Student: Which surface of the target does this nanobody cover?

Tutor: A patch of loops and adjoining helices on tyrosine--tRNA ligase from the TACK group. Every structure here, like every gain, loss or tie, is a computational estimate rather than a measurement.

Student: The target is: MIEAKMSKSRPGGAIFIHDSPETIIRKVRGAFCPPREVELNPVMELAKYVVFRDRREPLVVVNRKTGEKLVFNSYSELEDAYVRGRVHPLDLKLTIAEELIRVLEPARRYFLEGAGRRYLEEMREIRITR

The starting binder is: QVQLQESGGGLVQPGGSLRLSCIASGRTSDLNSMGWFRQVPGKERTFVSGINLIDDRTYYVNSVKGRFTISRDRAKNTVYLQMNSLKPEDTAVYYCAAEGLYSYDYYWGQGTQVTVSS

Co-folded model of the target and the binder:
């Protein structure tokens, strides 16, 4: 198991580079995500430090009940909307999980399907929690 | 549907203690987290403390760290907030809240008044 230092210190359990899309969705959905609260919100931390870190395009959050699309050009815009209650926690979680899957895909492909597989297999003797 | 019932509020002197309880009933197996918000008249509800029911991780705003402790009893579907070293600024209506794992549902109790006054 390869442990990212940042992932171990993040709420909602560690998200590993080799986690499947299904596992990422499950972990993000189970994360603590209180409405309108940003400072103690692991999902907002993922948005800030992973999804928006090197992002070049806007983030689009869809309200799944109404179909309304909210477009955020920066983390600060998302933060303001969340504090104001314009983004529902579930919509945030699902959007962030989708974006994490996209952001982590190159690394996941490298370790599971490419040159990095050998390194992952050499480290697999470390037990993964089941 | 989940119903939340708070209890344990009251009047207490500065420096005193109170223990809030929140009993969850109904379809509680699908809850992701539970916690406490508080509201002062004329202001919006603000987060105080929470617990993730999946991994038991706890969260506290800075103003209550070291004074408040959140805990739960799985068998009773109950979350507690032990409030020590209470200050006048802790005076508020305290609301229990719970997040549903699979839906848009975020459940709220009716609130319990905590008043810290000499």
């Amino acid at each position: 198991m390869i442990e990212a230092k940042m992932s171990k210190s993040r709420p909602g359990g560690a998200i590993f580079i080799h986690d499947s899309p299904e596992t990422i969705i499950r972990k993000v959905r189970g994360a603590f995500c209180p409405p309108r609260e940003v400072e103690l919100n692991p999902v907002m931390e993922l948005a800030k430090y992973v999804v928006f870190r090197d992002r070049r395009e806007p983030l689009v959050v869809v309200n799944r009940k109404t179909g309304e699309k909210l477009v955020f050009n920066s983390y600060s815009e998302l933060e303001d909307a969340y504090v104001r209650g314009r983004v529902h926690p579930l919509d945030l979680k699902l959007t962030i999980a989708e974006e994490l899957i996209r952001v982590l895909e190159p690394a996941r492909r490298y370790f599971l399907e490419g040159a990095g597989r050998r390194y992952l297999e050499e480290m697999r003797e470390i037990r993964i929690t089941r | 549907q989940v119903q939340l019932q708070e209890s344990g509020g009251g009047l207490v002197q500065p420096g005193g203690s109170l223990r809030l309880s929140c009993i969850a009933s109904g379809r509680t197996s699908d809850l992701n987290s539970m916690g406490w918000f508080r509201q002062v008249p004329g202001k919006e509800r603000t987060f105080v403390s929470g617990i993730n029911l999946i991994d038991d991780r706890t969260y506290y705003v800075n103003s209550v760290k070291g004074r408040f402790t959140i805990s739960r009893d799985r068998a009773k579907n109950t979350v507690y907030l032990q409030m020590n070293s209470l200050k006048p600024e802790d005076t508020a209506v305290y609301y229990c809240a719970a997040e549903g794992l699979y839906s848009y549902d975020y459940y709220w109790g009716q609130g319990t008044q905590v008043t810290v006054s000499s």

Numbering each chain sequentially, with no antibody scheme, should binder swaps G50K+Y106V count as a downgrade?

Tutor: Yes, a large predicted downgrade. Originally, binder G50 grazes target F32, and binder Y106 rests on target P35. The variant cannot be placed reliably. Lysine may crowd the interface, but neither swap is tested alone.

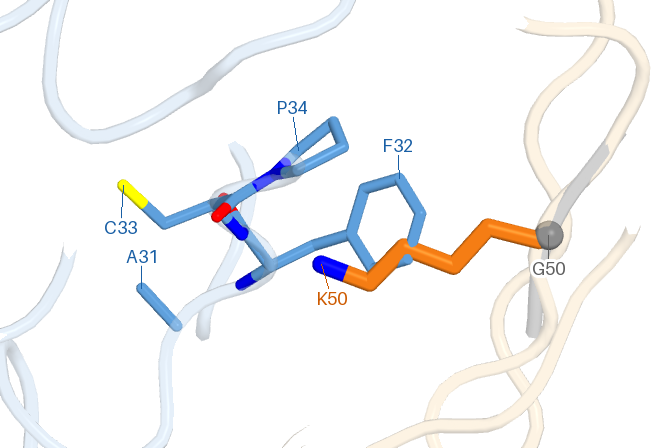
G50K overlaid on the earlier pose near target F32, with the old side chain gray, the new orange and target residues blue. Each close-up shows one of several predicted models, with close polar atoms joined by dashes; the text follows the consensus of the predictions, so the two can differ.

Student: How does binding shift, if at all, with S33D?

Tutor: It shifts downward in the prediction. Both side chains lie against target F32, so the contacts don't explain it. Perhaps a charge is costly beside that nonpolar ring.

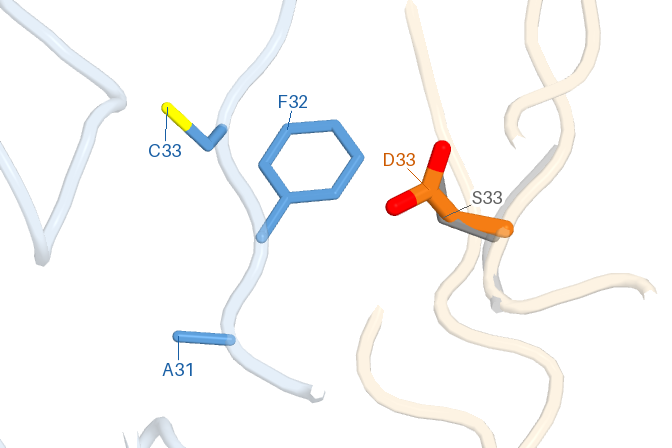
S33D beside target A31, F32 and C33.

Student: Which direction does affinity move with N32Y+I54L+E99V+Y106L?

Tutor: Sharply downward, as modelled. In the baseline, our best design so far, N32 and I54 meet target G30, Y106 meets target P35, and E99 forms a salt bridge with target K93. Valine cannot keep that bridge, though without a trustworthy structure the blame stays shared.

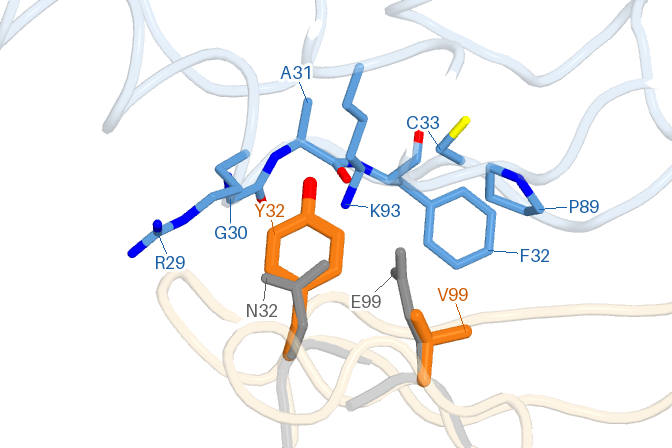
N32Y+E99V overlaid on the earlier pose near target G30, A31 and K93.

Student: Does Y104N gain or lose affinity?

Tutor: It gains predicted affinity and becomes the baseline. The tyrosine lies against target R64, K65, H88, L90 and D91, with hydrogen bonds too. Asparagine keeps only L90 and hydrogen-bonds to target R29. Meanwhile, binder N32 bonds to the target's R29 backbone, and binder Y106 reaches target P89. A smaller residue may let the surrounding loops settle better.

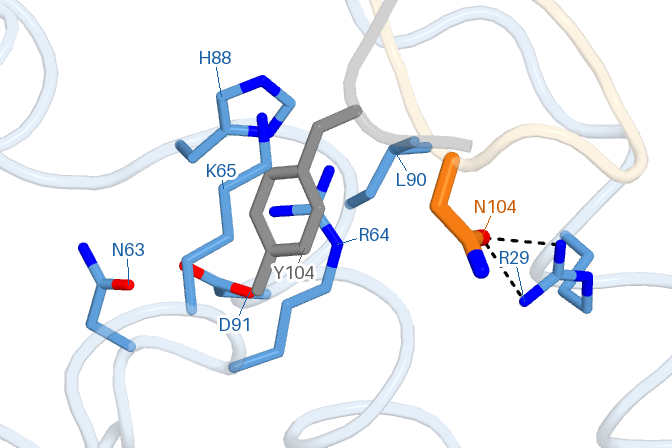
Y104N among target R29, H88, L90 and D91.

Student: Is my colleague right that R57S+Y59H binds more poorly than the baseline?

Tutor: Yes, far more poorly by prediction, with no dependable placement. Binder R57 has no lasting contact, whereas binder Y59 leans on target F32 and L40. Histidine may cover that greasy patch less well, although this round doesn't separate the swaps.

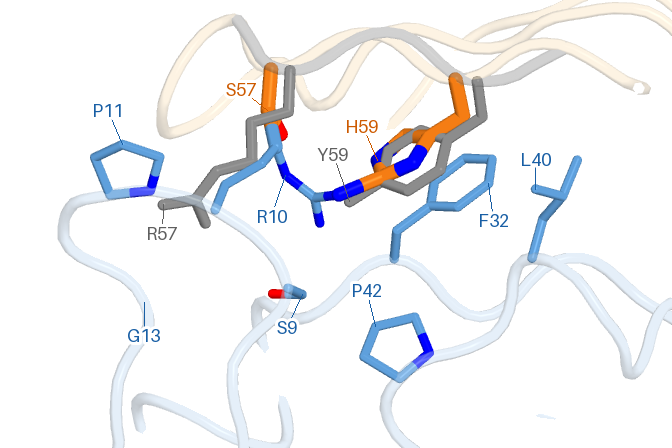
R57S+Y59H near target R10, F32, L40 and P42.

Student: Should L53F+Y106W be considered a downgrade?

Tutor: No, a predicted upgrade, and both swaps carry forward. Binder position 53 makes no stable contact either way. At binder 106, tryptophan loses a hydrogen bond to the target's C33 backbone but covers target P34 as well as P35 and P89. Broad rings plausibly suit prolines, though F53 may contribute. Binder N32, N52 and Y59 also gain contacts with target G30, F32 and P42, respectively.

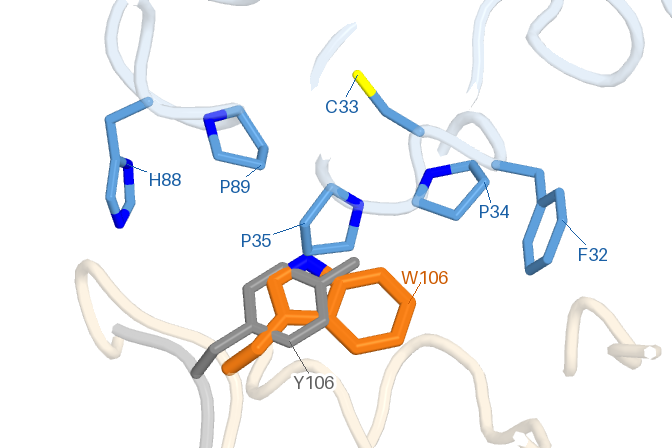
Y106W beside target P34, P35 and P89.

Student: Could you tell me how binding shifts with F53L+G100S+N104Y+W106Y?

Tutor: Computed binding shifts steeply downward. Binder Y104 recovers its original contacts, but Y106 lacks tryptophan's reach to target P34. Binder N32 also loses target G30, and binder N52 loses target F32. Binder positions 53 and 100 have no steady partner before or after.

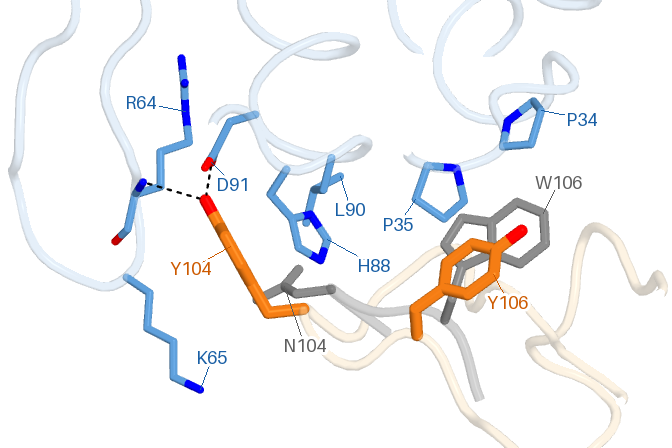
N104Y+W106Y near target P34, P35, H88 and D91.

Student: Which way does affinity go with N52G+I54E+D56S+E99Y?

Tutor: Far downward, in the model. Binder 52 loses its hydrogen bond to the target's G30 backbone and its contact with target F32, while binder 54 leaves G30. Binder Y99 only brushes target R29 and K93, forfeiting the salt bridge, and binder 56 stays unengaged. Any of those losses could matter.

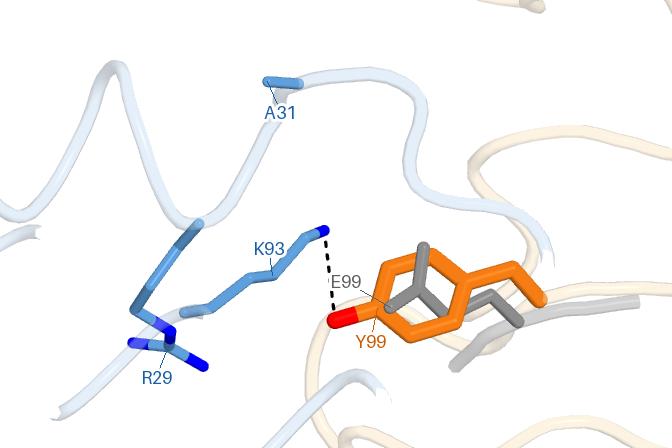
E99Y near target R29, A31 and K93.

Student: Tell me whether N104Y+W106Y gains or loses affinity.

Tutor: It loses predicted affinity. Binder Y104 again touches more of the target, yet binder 106 loses target P34 and binder N32 loses its bond to target G30. The drop is milder than with F53L+G100S included, suggesting that one or both of those swaps matter indirectly.

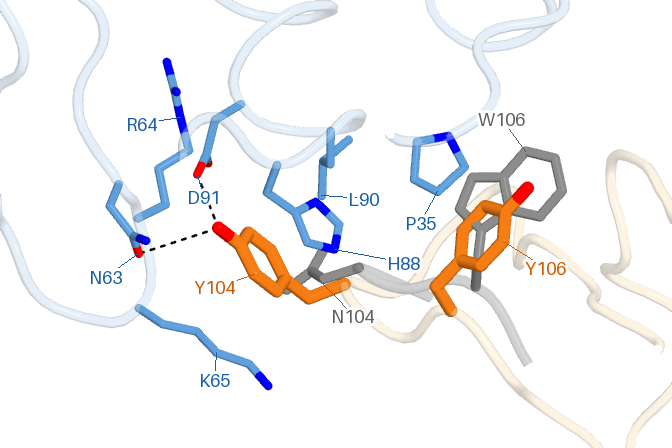
N104Y+W106Y near target P35, K65, H88 and D91.

Student: My colleague thinks N32I+L101I+N104Q+D105S binds more poorly. Is that true?

Tutor: No, it is expected to bind more strongly, and it becomes the baseline. Where binder N104 only touches target L90, Q104 hydrogen-bonds to target N63 and D91, lies against K65 and H88, and pairs backbones with L90. Binder 105 trades a salt bridge with target K65 for a hydrogen bond to target H88.

Binder I32 stays on target G30 without asparagine's hydrogen bonds, and binder I101 keeps its backbone bond to target R29. Binder W106 adds target F32 and C33. Glutamine's extra reach may help, but the credit belongs to the whole set.

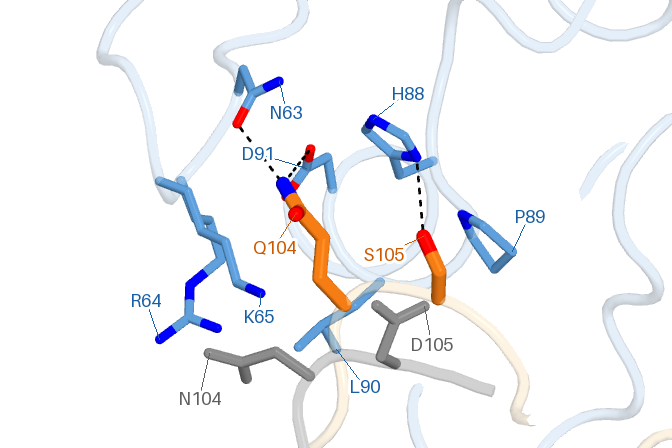
N104Q+D105S among target N63, K65, H88, L90 and D91.

Student: Is S33P+G50K+Y59G+Y102F a downgrade from that baseline?

Tutor: Yes, a severe computed downgrade, with no credible bound arrangement. Beforehand, binder S33, G50 and Y59 all border target F32, while binder Y102 skims target R29 and L90. Disturbing the fit around F32 is one possible cause.

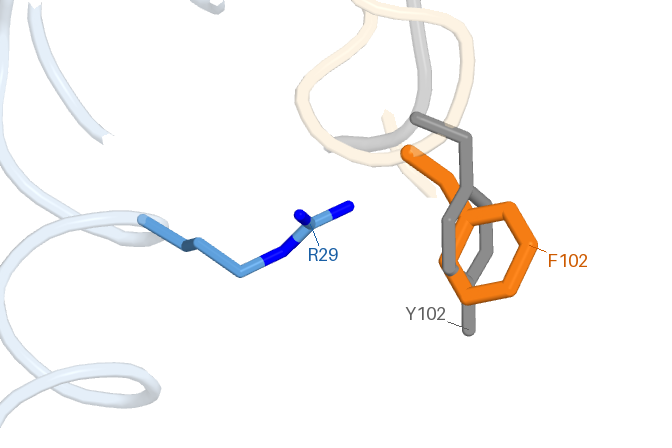
Y102F overlaid on the earlier pose near target R29.

Student: What shift in binding, if any, comes with I51V+N52Y+I54L+Y102D?

Tutor: A large downward one is predicted, and the variant's position is uncertain. In the baseline, I51 and Y102 make only glancing contact, while N52 and I54 hold target G30. Tyrosine might be too bulky at binder 52, but this round cannot show that.

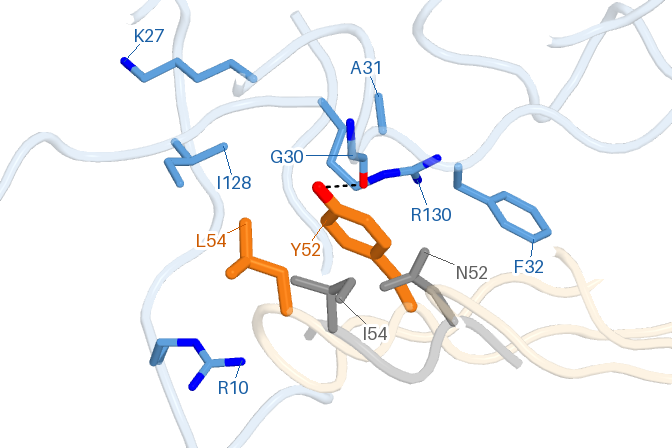
N52Y+I54L near target G30, A31 and F32.

Student: Where does affinity move with S33D+Y59N+E99Q+S103T?

Tutor: Far downward, by prediction, leaving no reliable complex to inspect. S33D is already unfavorable alone. The other swaps remove the binder's ring against target F32 and P42, neutralize its partner for target K93, and alter a faint contact with target L90.

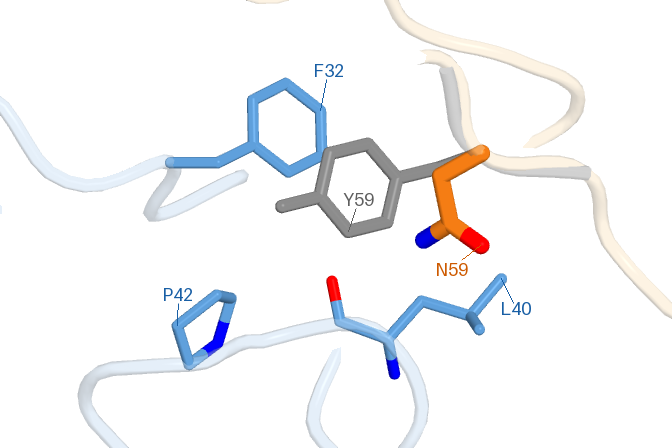
Y59N overlaid on the earlier pose near target F32, L40 and P42.

Student: Is affinity gained or lost with R57Y+Y59M?

Tutor: Lost, as modelled. Binder 57 goes from grazing target R130 to resting on target S7 and R10. Binder M59 keeps target F32 but loses P42, and binder N52 slips off F32. The new contacts apparently don't compensate.

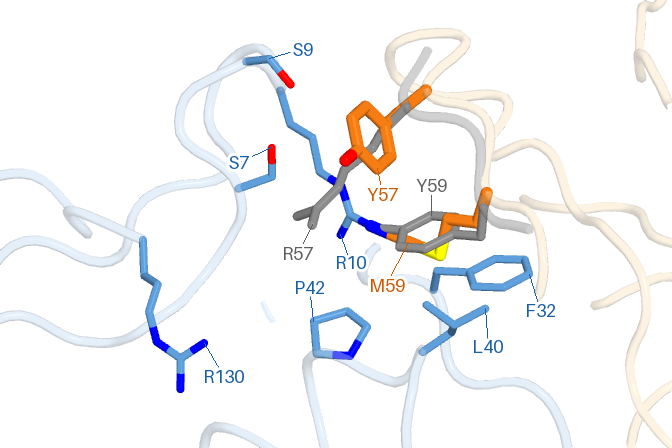
R57Y+Y59M near target S7, R10, F32 and P42.

Student: Does Y102H bind more poorly, as my colleague suspects?

Tutor: No, predicted binding is comparable, and the baseline stays. Histidine replaces light contact with target R29 and L90 with a hydrogen bond to R29, to no evident benefit.

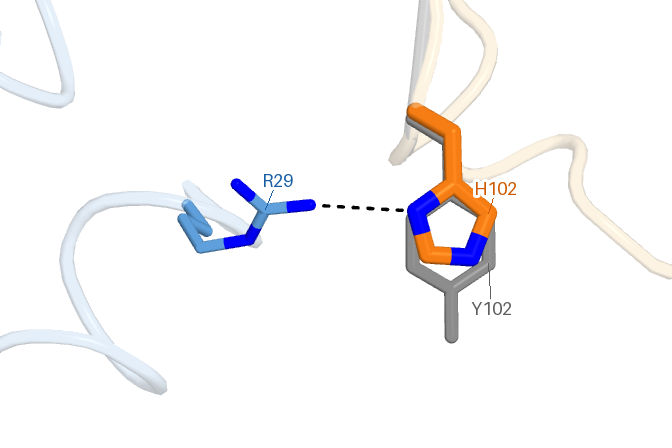
Y102H beside target R29.

Student: Which design is best overall?

Tutor: The one carrying N32I+L53F+L101I+Y104Q+D105S+Y106W. It is predicted to bind far better than the start, with a confidently modelled interface.

Its sequence is: QVQLQESGGGLVQPGGSLRLSCIASGRTSDLISMGWFRQVPGKERTFVSGINFIDDRTYYVNSVKGRFTISRDRAKNTVYLQMNSLKPEDTAVYYCAAEGIYSQSWYWGQGTQVTVSS

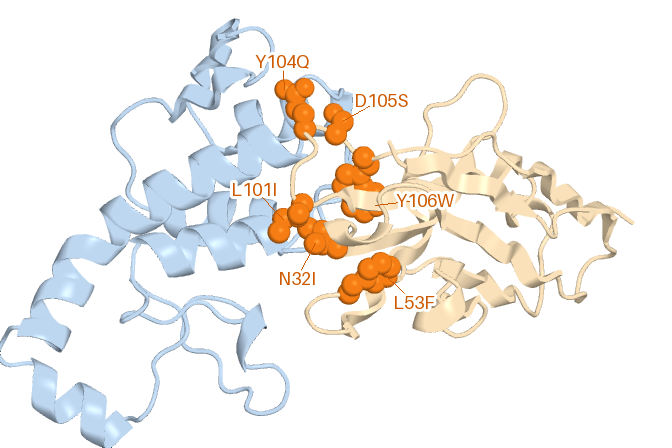
The final complex, target pale blue and binder pale orange, with side chains that differ from the start as orange spheres.

Student: So what does this target want from a binder?

Tutor: The predictions favor surrounding target G30 and F32 with the binder's small S33 and G50, hydrogen-bonding N52, nonpolar I54, and aromatic F47 and Y59. They favor keeping acidic binder E99 opposite target K93. Binder E44 also pairs with target R36, though framework positions go untested.

In the binder's CDR3, they favor a broad ring at 106 over target P34, P35 and P89, and an amide rather than tyrosine at 104, with Q104 and S105 bonding around target N63, H88 and D91.

They disfavor aspartate at binder 33, and combinations that put lysine at 50 or replace N52, Y59 or E99. Most of that evidence comes from grouped swaps, and position 104 shows that more contacts at one residue need not make a better design.